Nanobody substitutions against a bacterial DUF4258 domain-containing protein

The target was a bacterial DUF4258 domain-containing protein.

Target sequence: MELPDQQAFIDRKARENIEHPDGTQMDGSRHAITEMIQDQLTRSEVETALADCEIIEDYPTTHRSLPDCLVLGRLPNTQPLHAVAAIDEARDRIFVVTIYRPSPKRWEHDWRTRKSLLS

Starting nanobody, numbered sequentially along its chain: QVQLQESGGGLVQPGGSLRLSCAASGFTSNIRQMSWVRQAPGEGREWVSSIYPRIGRIYYADSVKGRFTIARDNVKNTLYLLMDSLKSDDTAVYYCARGLSDTSVISWGQGTQVTVSS

A model of the two together, with the target as the first chain:
């Protein structure tokens, strides 16, 4: 699946999840749920930010894993949100692997460009 | 490229009402989020309210819930903030803000002054 098709898949499923939040379009790991609680994010805020997000990194897959990507969305208070989303074509859903507020120690001001690890 | 212009501010007494407007011009086909943010003298910027026009979601800061209403006119590309039951703590310059999907930089207007004093 090419990057434009991955973006369209995520856009469709995340928006369908807004209309039907029953877990069939979007589900999350226990790790992602724990991270939401630690960062004081509600499910509603996260789902809204992901419903209109943009892929900023694409992670290659092996034949035994789902393709996943890093997406950038905006929380209601305008702050950035990062999530790793796995694309599950067979189940026609997104699986959210992890969620976090990007740190300025790791990311440039655009929240899309990684800072050098050797600096 | 979106240019933003706020208007509608003024001097009102406590308990009064105002309607702020934010006119957007330029390319507007991919607006993901629009927000109102305010800044009181000597303070940092405080988020007030946001709308996600493509998915129809609206959020308010706790300090303004039940008093302020955000609304958007898609035809005129205008964002509104209807402010009721104004308090002295609402005194600030109010900015309209738009986040672009591919940048961390939020586009801001020039701001409009709201002053609530007896």
């Amino acid at each position: 699946m090419e990057l434009p098709d991955q973006q369209a898949f995520i856009d469709r499923k995340a928006r369908e999840n807004i209309e039907h939040p029953d877990g069939t379009q979007m589900d999350g790991s226990r790790h992602a749920i724990t991270e939401m609680i630690q960062d004081q994010l509600t499910r509603s805020e996260v789902e809204t930010a992901l419903a209109d997000c943009e892929i900023i990194e694409d992670y290659p897959t092996t034949h035994r894993s789902l393709p996943d990507c890093l997406v950038l969305g905006r929380l209601p208070n305008t702050q950035p949100l990062h999530a790793v989303a796995a694309i599950d074509e067979a189940r026609d859903r997104i699986f959210v692997v992890t969620i976090y507020r990007p740190s300025p120690k790791r990311w440039e001001h655009d929240w899309r460009t990684r800072k050098s690890l050797l600096s | 490229q979106v240019q933003l212009q706020e208007s509608g501010g003024g001097l009102v007494q406590p308990g009064g009402s105002l309607r702020l407007s934010c006119a957007a011009s330029g390319f507007t086909s991919n607006i993901r989020q629009m927000s109102w943010v305010r800044q009181a003298p000597g303070e940092g910027r405080e988020w007030v309210s946001s709308i996600y026009p493509r998915i129809g979601r609206i959020y308010y800061a706790d300090s303004v819930k039940g008093r302020f209403t955000i609304a958007r006119d898609n035809v005129k590309n205008t964002l509104y903030l209807l402010m009721d039951s104004l308090k002295s703590d609402d005194t600030a310059v109010y900015y309209c803000a738009r986040g672009l999907s591919d940048t961390s930089v939020i586009s801001w207007g020039q701001g409009t002054q709201v002053t609530v004093s007896s």

All structures and binding effects described here were computed, and none was measured.

The first trial changed binder Arg57 to Tyr in CDR2 and Gly99 to His in CDR3, and was strongly disfavored by the calculation. Arg57 had rested against target Ile18 and Thr48 and hydrogen-bonded to the latter, while Gly99 had no lasting contact. The variant could not be placed reliably on the target, so contacts could not explain the loss. The starting design remained the parent, the best design so far.

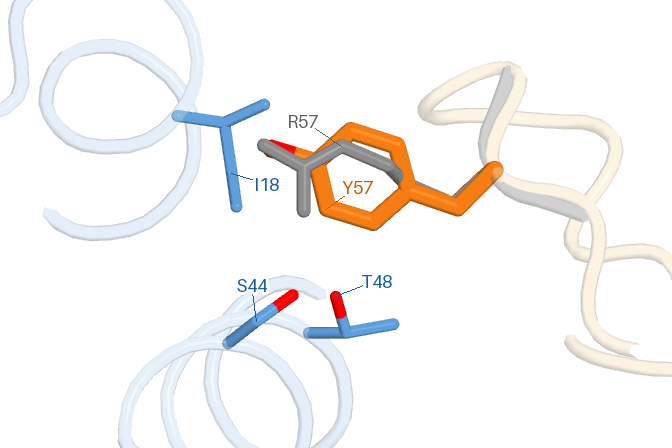
Arg57 to Tyr, overlaid on the parent's pose, with the old side chain gray, the new one orange and target Ile18, Ser44 and Thr48 blue. Only one of the repeated predictions is pictured each time, with dashes for its possible hydrogen bonds; the text counts only contacts that most of the models share.

The second trial, Asp102 to Leu in CDR3, made the modelled interaction much stronger. The aspartate had only grazed target Glu54 and Arg112. Leucine settled against target Cys53, Glu54, Leu72 and Gly73, and its backbone hydrogen-bonded to target Arg74, which also exchanged a backbone bond with binder Ser104 for one with Ser101. Covering this largely strand surface with a nonpolar group, while removing a negative charge near Glu54, probably accounted for the gain. This variant became the parent.

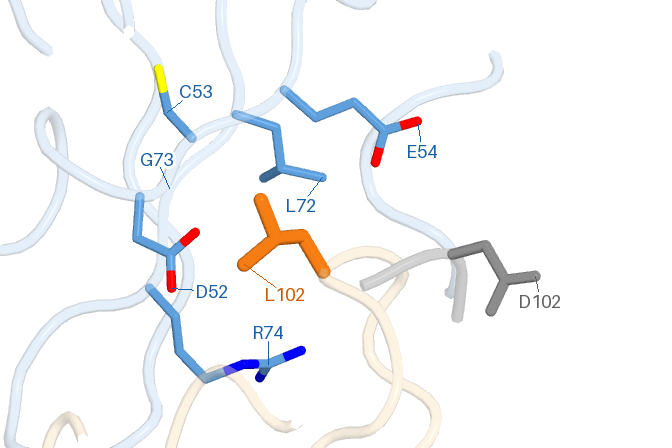
Asp102 to Leu, with the parent overlaid on the new pose, beside target Asp52, Cys53, Glu54, Leu72, Gly73 and Arg74.

The third trial paired Tyr52 to Gln in CDR2 with Val105 to Pro in CDR3, and was predicted to be very damaging. Tyr52 had lain against target Thr48 and Pro76 and hydrogen-bonded to the backbone of target Arg74 and Leu75; Val105 had no stable partner. No dependable pose emerged. Losing the ring or restricting the loop with proline could each have been responsible, and neither substitution was kept.

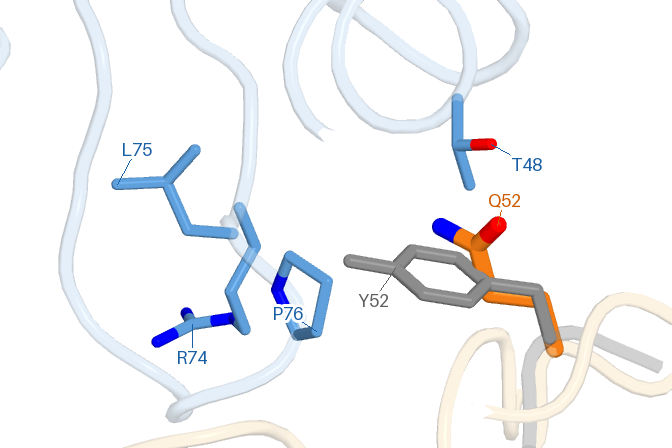
Tyr52 to Gln, overlaid on the parent's pose, with target Thr48, Arg74, Leu75 and Pro76.

In the fourth trial, Gly56 to Asn and Arg57 to Val, both in CDR2, had a positive predicted effect. Position 56 had no steady contact before or after. Valine stayed against target Thr48 but gave up the arginine's hydrogen bond there and its reach to target Ile18. Nearby, binder Tyr59 gained a bond to the backbone of target Glu45. A compact side chain may have been enough beside this helix, although the two effects were not separated. Both substitutions were carried forward.

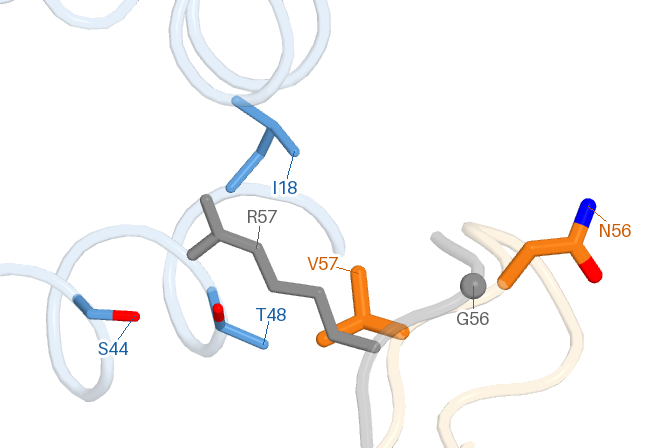
Gly56 to Asn and Arg57 to Val, with target Ile18, Ser44 and Thr48.

The fifth trial, Gly99 to Val in CDR3, was favored by the calculation. Where glycine had made no regular contact, valine just brushed target Arg74, and binder Gln33 gained a hydrogen bond to the backbone of target Pro76. Some packing by binder Arg32 and Ile106 was lost, so the contacts explained little; valine may have steadied the base of the loop. Val99 joined Asn56, Val57 and Leu102 in the parent.

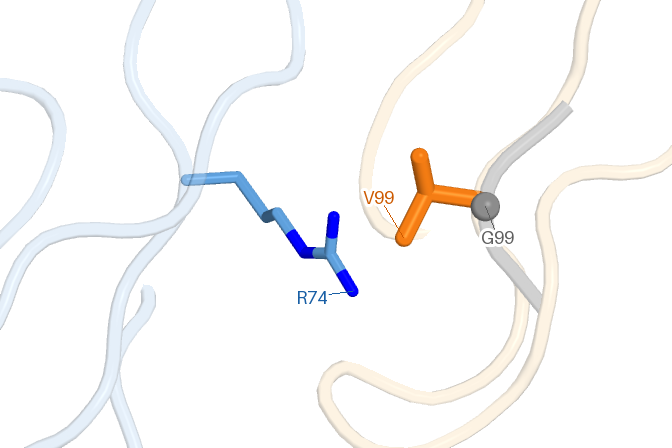
Gly99 to Val, with target Arg74.

With Thr103 to Pro in CDR3, the sixth trial, the modelled interaction became weaker. Threonine had leaned on target loop residues Asp110 and Arg112, whereas proline held no contact, and neighboring binder Leu102 came away from target Cys53 and Leu72. Proline's constrained backbone probably disturbed the seating of the leucine. The parent was retained.

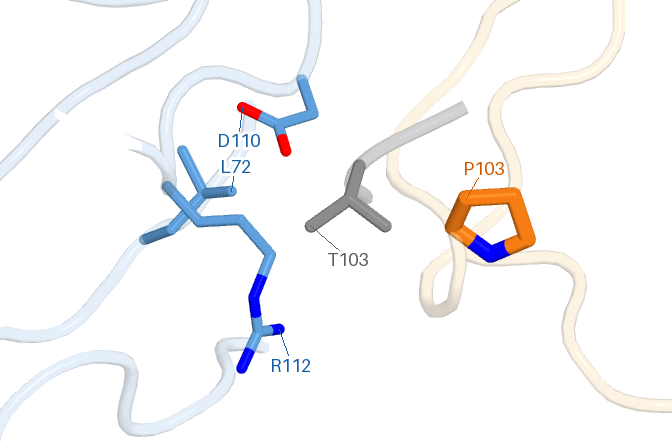
Thr103 to Pro, with target Leu72, Asp110 and Arg112.

The seventh trial changed Leu102 to Gly, giving a variant expected to be a weaker binder. The leucine's packing across target Cys53, Glu54 and Leu72 through Arg74 disappeared, and the backbone bonded to target Glu54 and Arg112 instead of Arg74. Binder Thr103 also lost its packing. The new hydrogen bonds apparently could not make up for the uncovered surface, and Leu102 stayed.

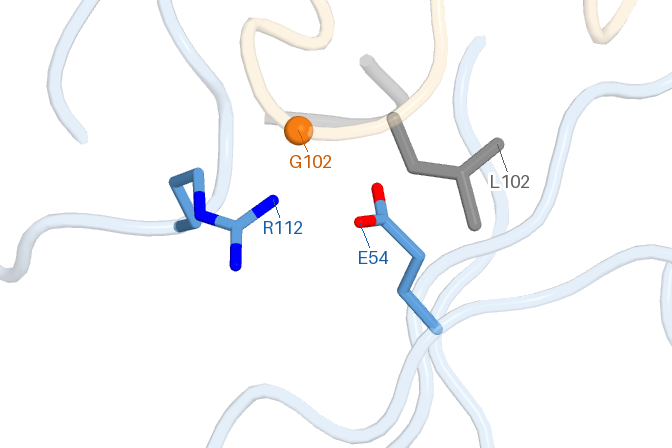
Leu102 to Gly, with the parent overlaid on the new pose, beside target Glu54 and Arg112.

The eighth trial combined Arg32 to Gln in CDR1 with Arg54 to Leu in CDR2, and the predicted effect was strongly negative. Both arginines had formed salt bridges to target Asp52, with Arg32 also bridging to target Glu54. Glutamine bonded to the Asp52 backbone, and leucine lay against target Arg15, relieving a close approach of positive charges. Losing the charge pairing at the acidic patch probably outweighed that relief, but neither substitution was tested alone. Both were dropped.

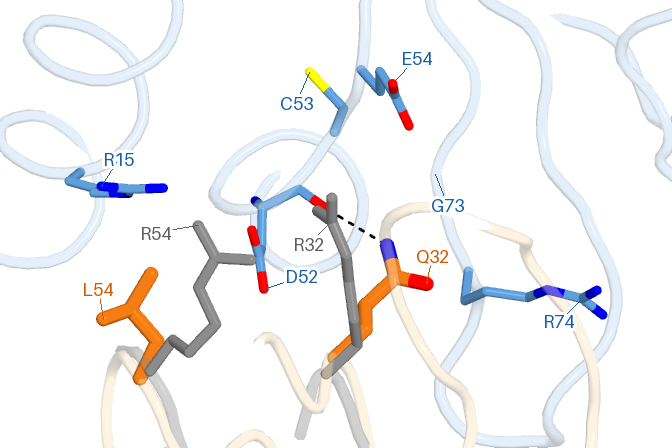
Arg32 to Gln and Arg54 to Leu, with target Arg15, Asp52, Glu54 and Arg74.

Thr103 to Tyr, the ninth trial, was predicted to be tolerated, with little change either way. Tyrosine preserved the contacts with target Asp110 and Arg112, extended to target Leu72 and Glu54, and hydrogen-bonded to the glutamate. Why these additions brought no benefit was not evident from the contacts. The parent kept threonine.

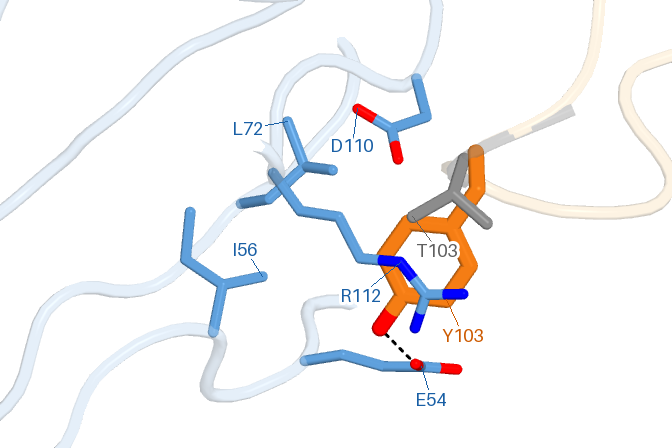
Thr103 to Tyr, with target Glu54, Ile56, Leu72, Asp110 and Arg112.

The tenth trial, Leu102 to Tyr, was disfavored by the calculation. Tyrosine reproduced none of the leucine's packing and made only a backbone hydrogen bond to target Arg112, while binder Thr103 left target Asp110. The larger, more polar side chain seemed unable to sit where leucine had, and it was not adopted.

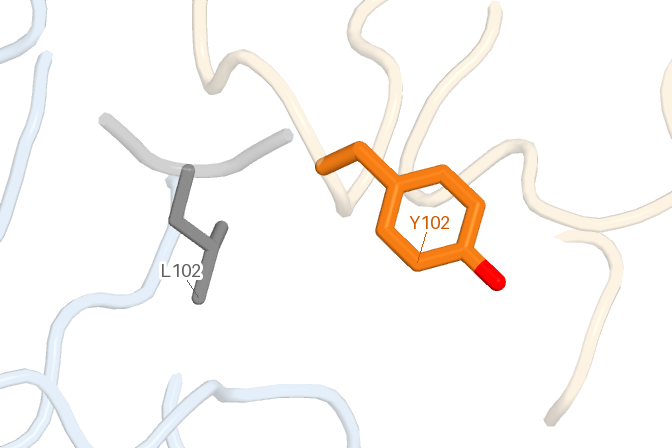
Leu102 to Tyr, with the parent overlaid on the new pose and no target residue near enough to draw.

In the eleventh trial, Tyr52 to Ile and Tyr59 to Gln in CDR2 made the modelled interaction much weaker. Isoleucine touched target Thr48 and Asp52 but lacked the tyrosine's bonds to the backbone of target Arg74 and Leu75. Glutamine still bonded to target Ser44 and Thr48, but not to the backbone of Ser44 and Glu45. Neither reached target Pro76, on which binder Trp47 and Ser50 also loosened their hold. The tyrosines together appeared to supply both ring packing and well-placed hydroxyls, and both were retained.

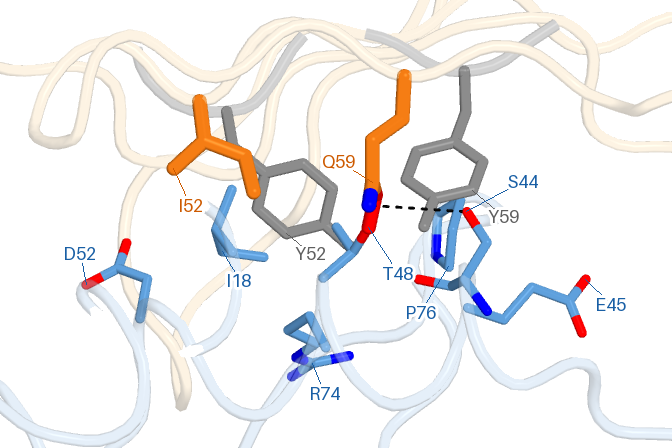
Tyr52 to Ile and Tyr59 to Gln, with target Ser44, Glu45, Thr48, Asp52, Arg74 and Pro76.

The twelfth trial, Thr103 to Leu, had an essentially neutral predicted effect. Instead of touching target Asp110 and Arg112, the new leucine lay on target Cys53, Glu54, Leu72 and Arg74, while binder Leu102 withdrew from Cys53 and Leu72. One leucine seemed to have taken over the other's role. The parent was unchanged.

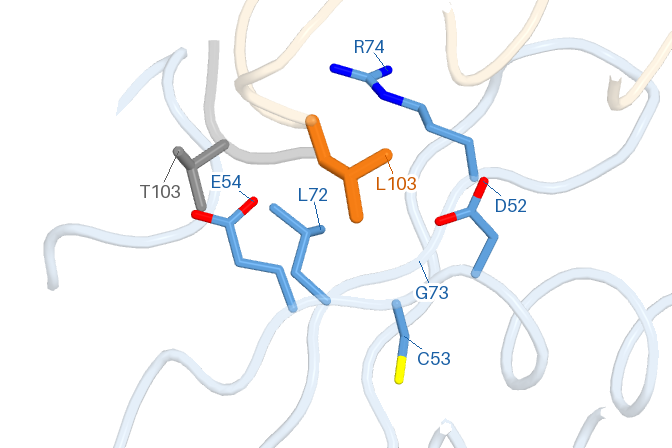
Thr103 to Leu, with the parent overlaid on the new pose, beside target Cys53, Glu54, Leu72 and Arg74.

The thirteenth trial made Gln33 to Ala in CDR1 together with Leu102 to Gly, and was predicted to be highly damaging. Alanine lost the glutamine's bonds to the backbone of target Leu75 and Pro76 and its contact with target Thr78. Glycine left the leucine's patch bare, hardly reaching target Glu54 and Arg112. The loss exceeded that of Gly102 alone, suggesting that alanine added a cost in this setting. Neither was kept.

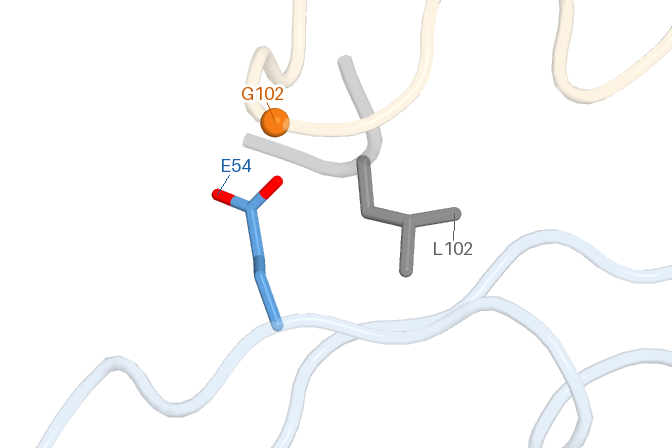
Leu102 to Gly, with the parent overlaid on the new pose, beside target Glu54.

Leu102 to Phe, the fourteenth trial, was expected to give a weaker binder. Of the leucine's partners, phenylalanine retained only target Glu54, to which its backbone bond also moved. Taken with the tyrosine result, this suggested that shape mattered here as well as nonpolar character. Leucine remained in the parent.

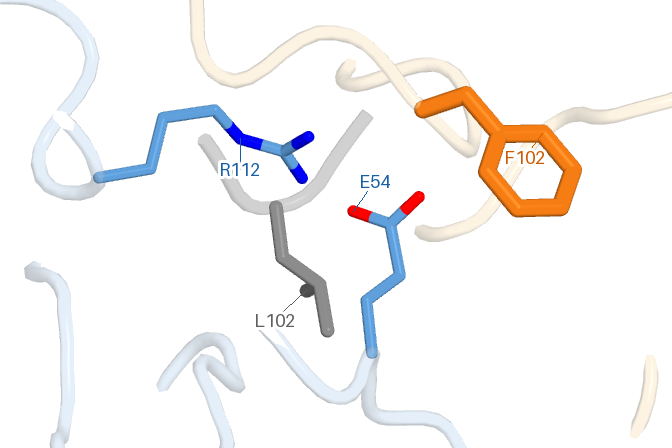
Leu102 to Phe, with the parent overlaid on the new pose, beside target Glu54 and Arg112.

In the fifteenth trial, Gln33 to Val left the modelled interaction about as strong as before. Valine gave up the hydrogen bonds to the target backbone and only skimmed target Arg74, Pro76 and Thr78. Binder Val99, however, gained packing against Arg74 and Thr78, which may have compensated. Gln33 was retained.

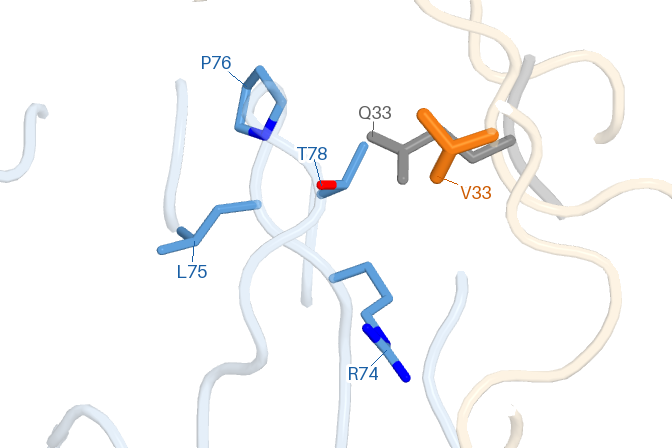
Gln33 to Val, with target Arg74, Leu75, Pro76 and Thr78.

The sixteenth trial joined Arg32 to Lys with Leu102 to Tyr, and the predicted effect was negative. Lysine kept the salt bridge to target Glu54 but merely rested against target Asp52 and Arg74. Tyrosine again lost the leucine's packing, making only backbone bonds to target Glu54 and Arg112. Because Tyr102 alone had been similarly disfavored, no clear cost could be assigned to lysine. The parent stood.

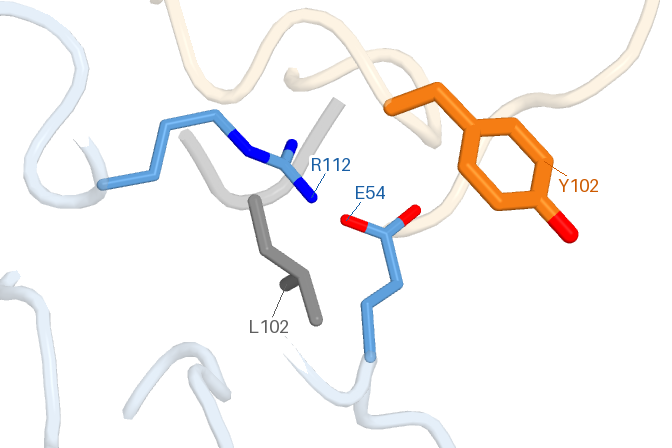
Leu102 to Tyr, with the parent overlaid on the new pose, beside target Glu54 and Arg112.

The best design overall came from the fifth trial and carried Gly56 to Asn, Arg57 to Val, Gly99 to Val and Asp102 to Leu. It was expected to be a much stronger binder than the start, and its interface was modelled with confidence.

Final sequence: QVQLQESGGGLVQPGGSLRLSCAASGFTSNIRQMSWVRQAPGEGREWVSSIYPRINVIYYADSVKGRFTIARDNVKNTLYLLMDSLKSDDTAVYYCARVLSLTSVISWGQGTQVTVSS

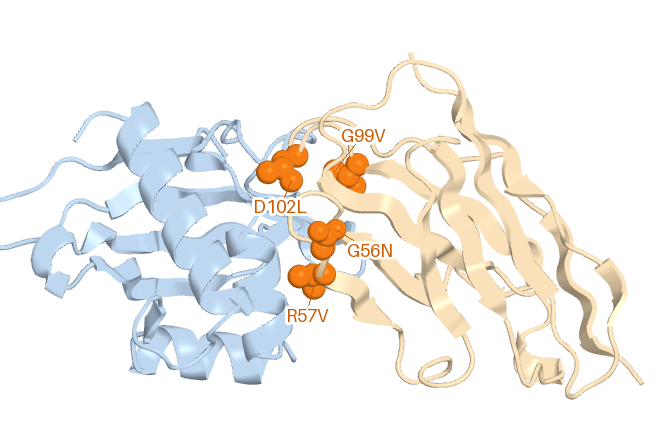
The whole final complex, with the target pale blue, the binder pale orange and side chains that differ from the start as orange spheres.

The predictions most clearly favored a branched, nonpolar leucine at binder position 102, covering target Cys53, Glu54 and Leu72 through Arg74. On the evidence of paired substitutions, they also favored tyrosines at binder positions 52 and 59, around target Thr48 and Pro76, and positive side chains at binder positions 32 and 54, facing the acidic patch at target Asp52. Binder Trp47 and Ser50 helped hold Pro76 but were never varied. In the binder, valine was preferred to glycine at 99, and Asn56 with Val57 to the original pair, while position 33 tolerated valine and 103 tolerated tyrosine or leucine. The calculations argued against aspartate, glycine or the tested aromatic rings at 102, proline at 103, and removing either the tyrosine pair or the arginine pair. They also strongly disfavored Tyr57 with His99, Gln52 with Pro105, and Ala33 with Gly102.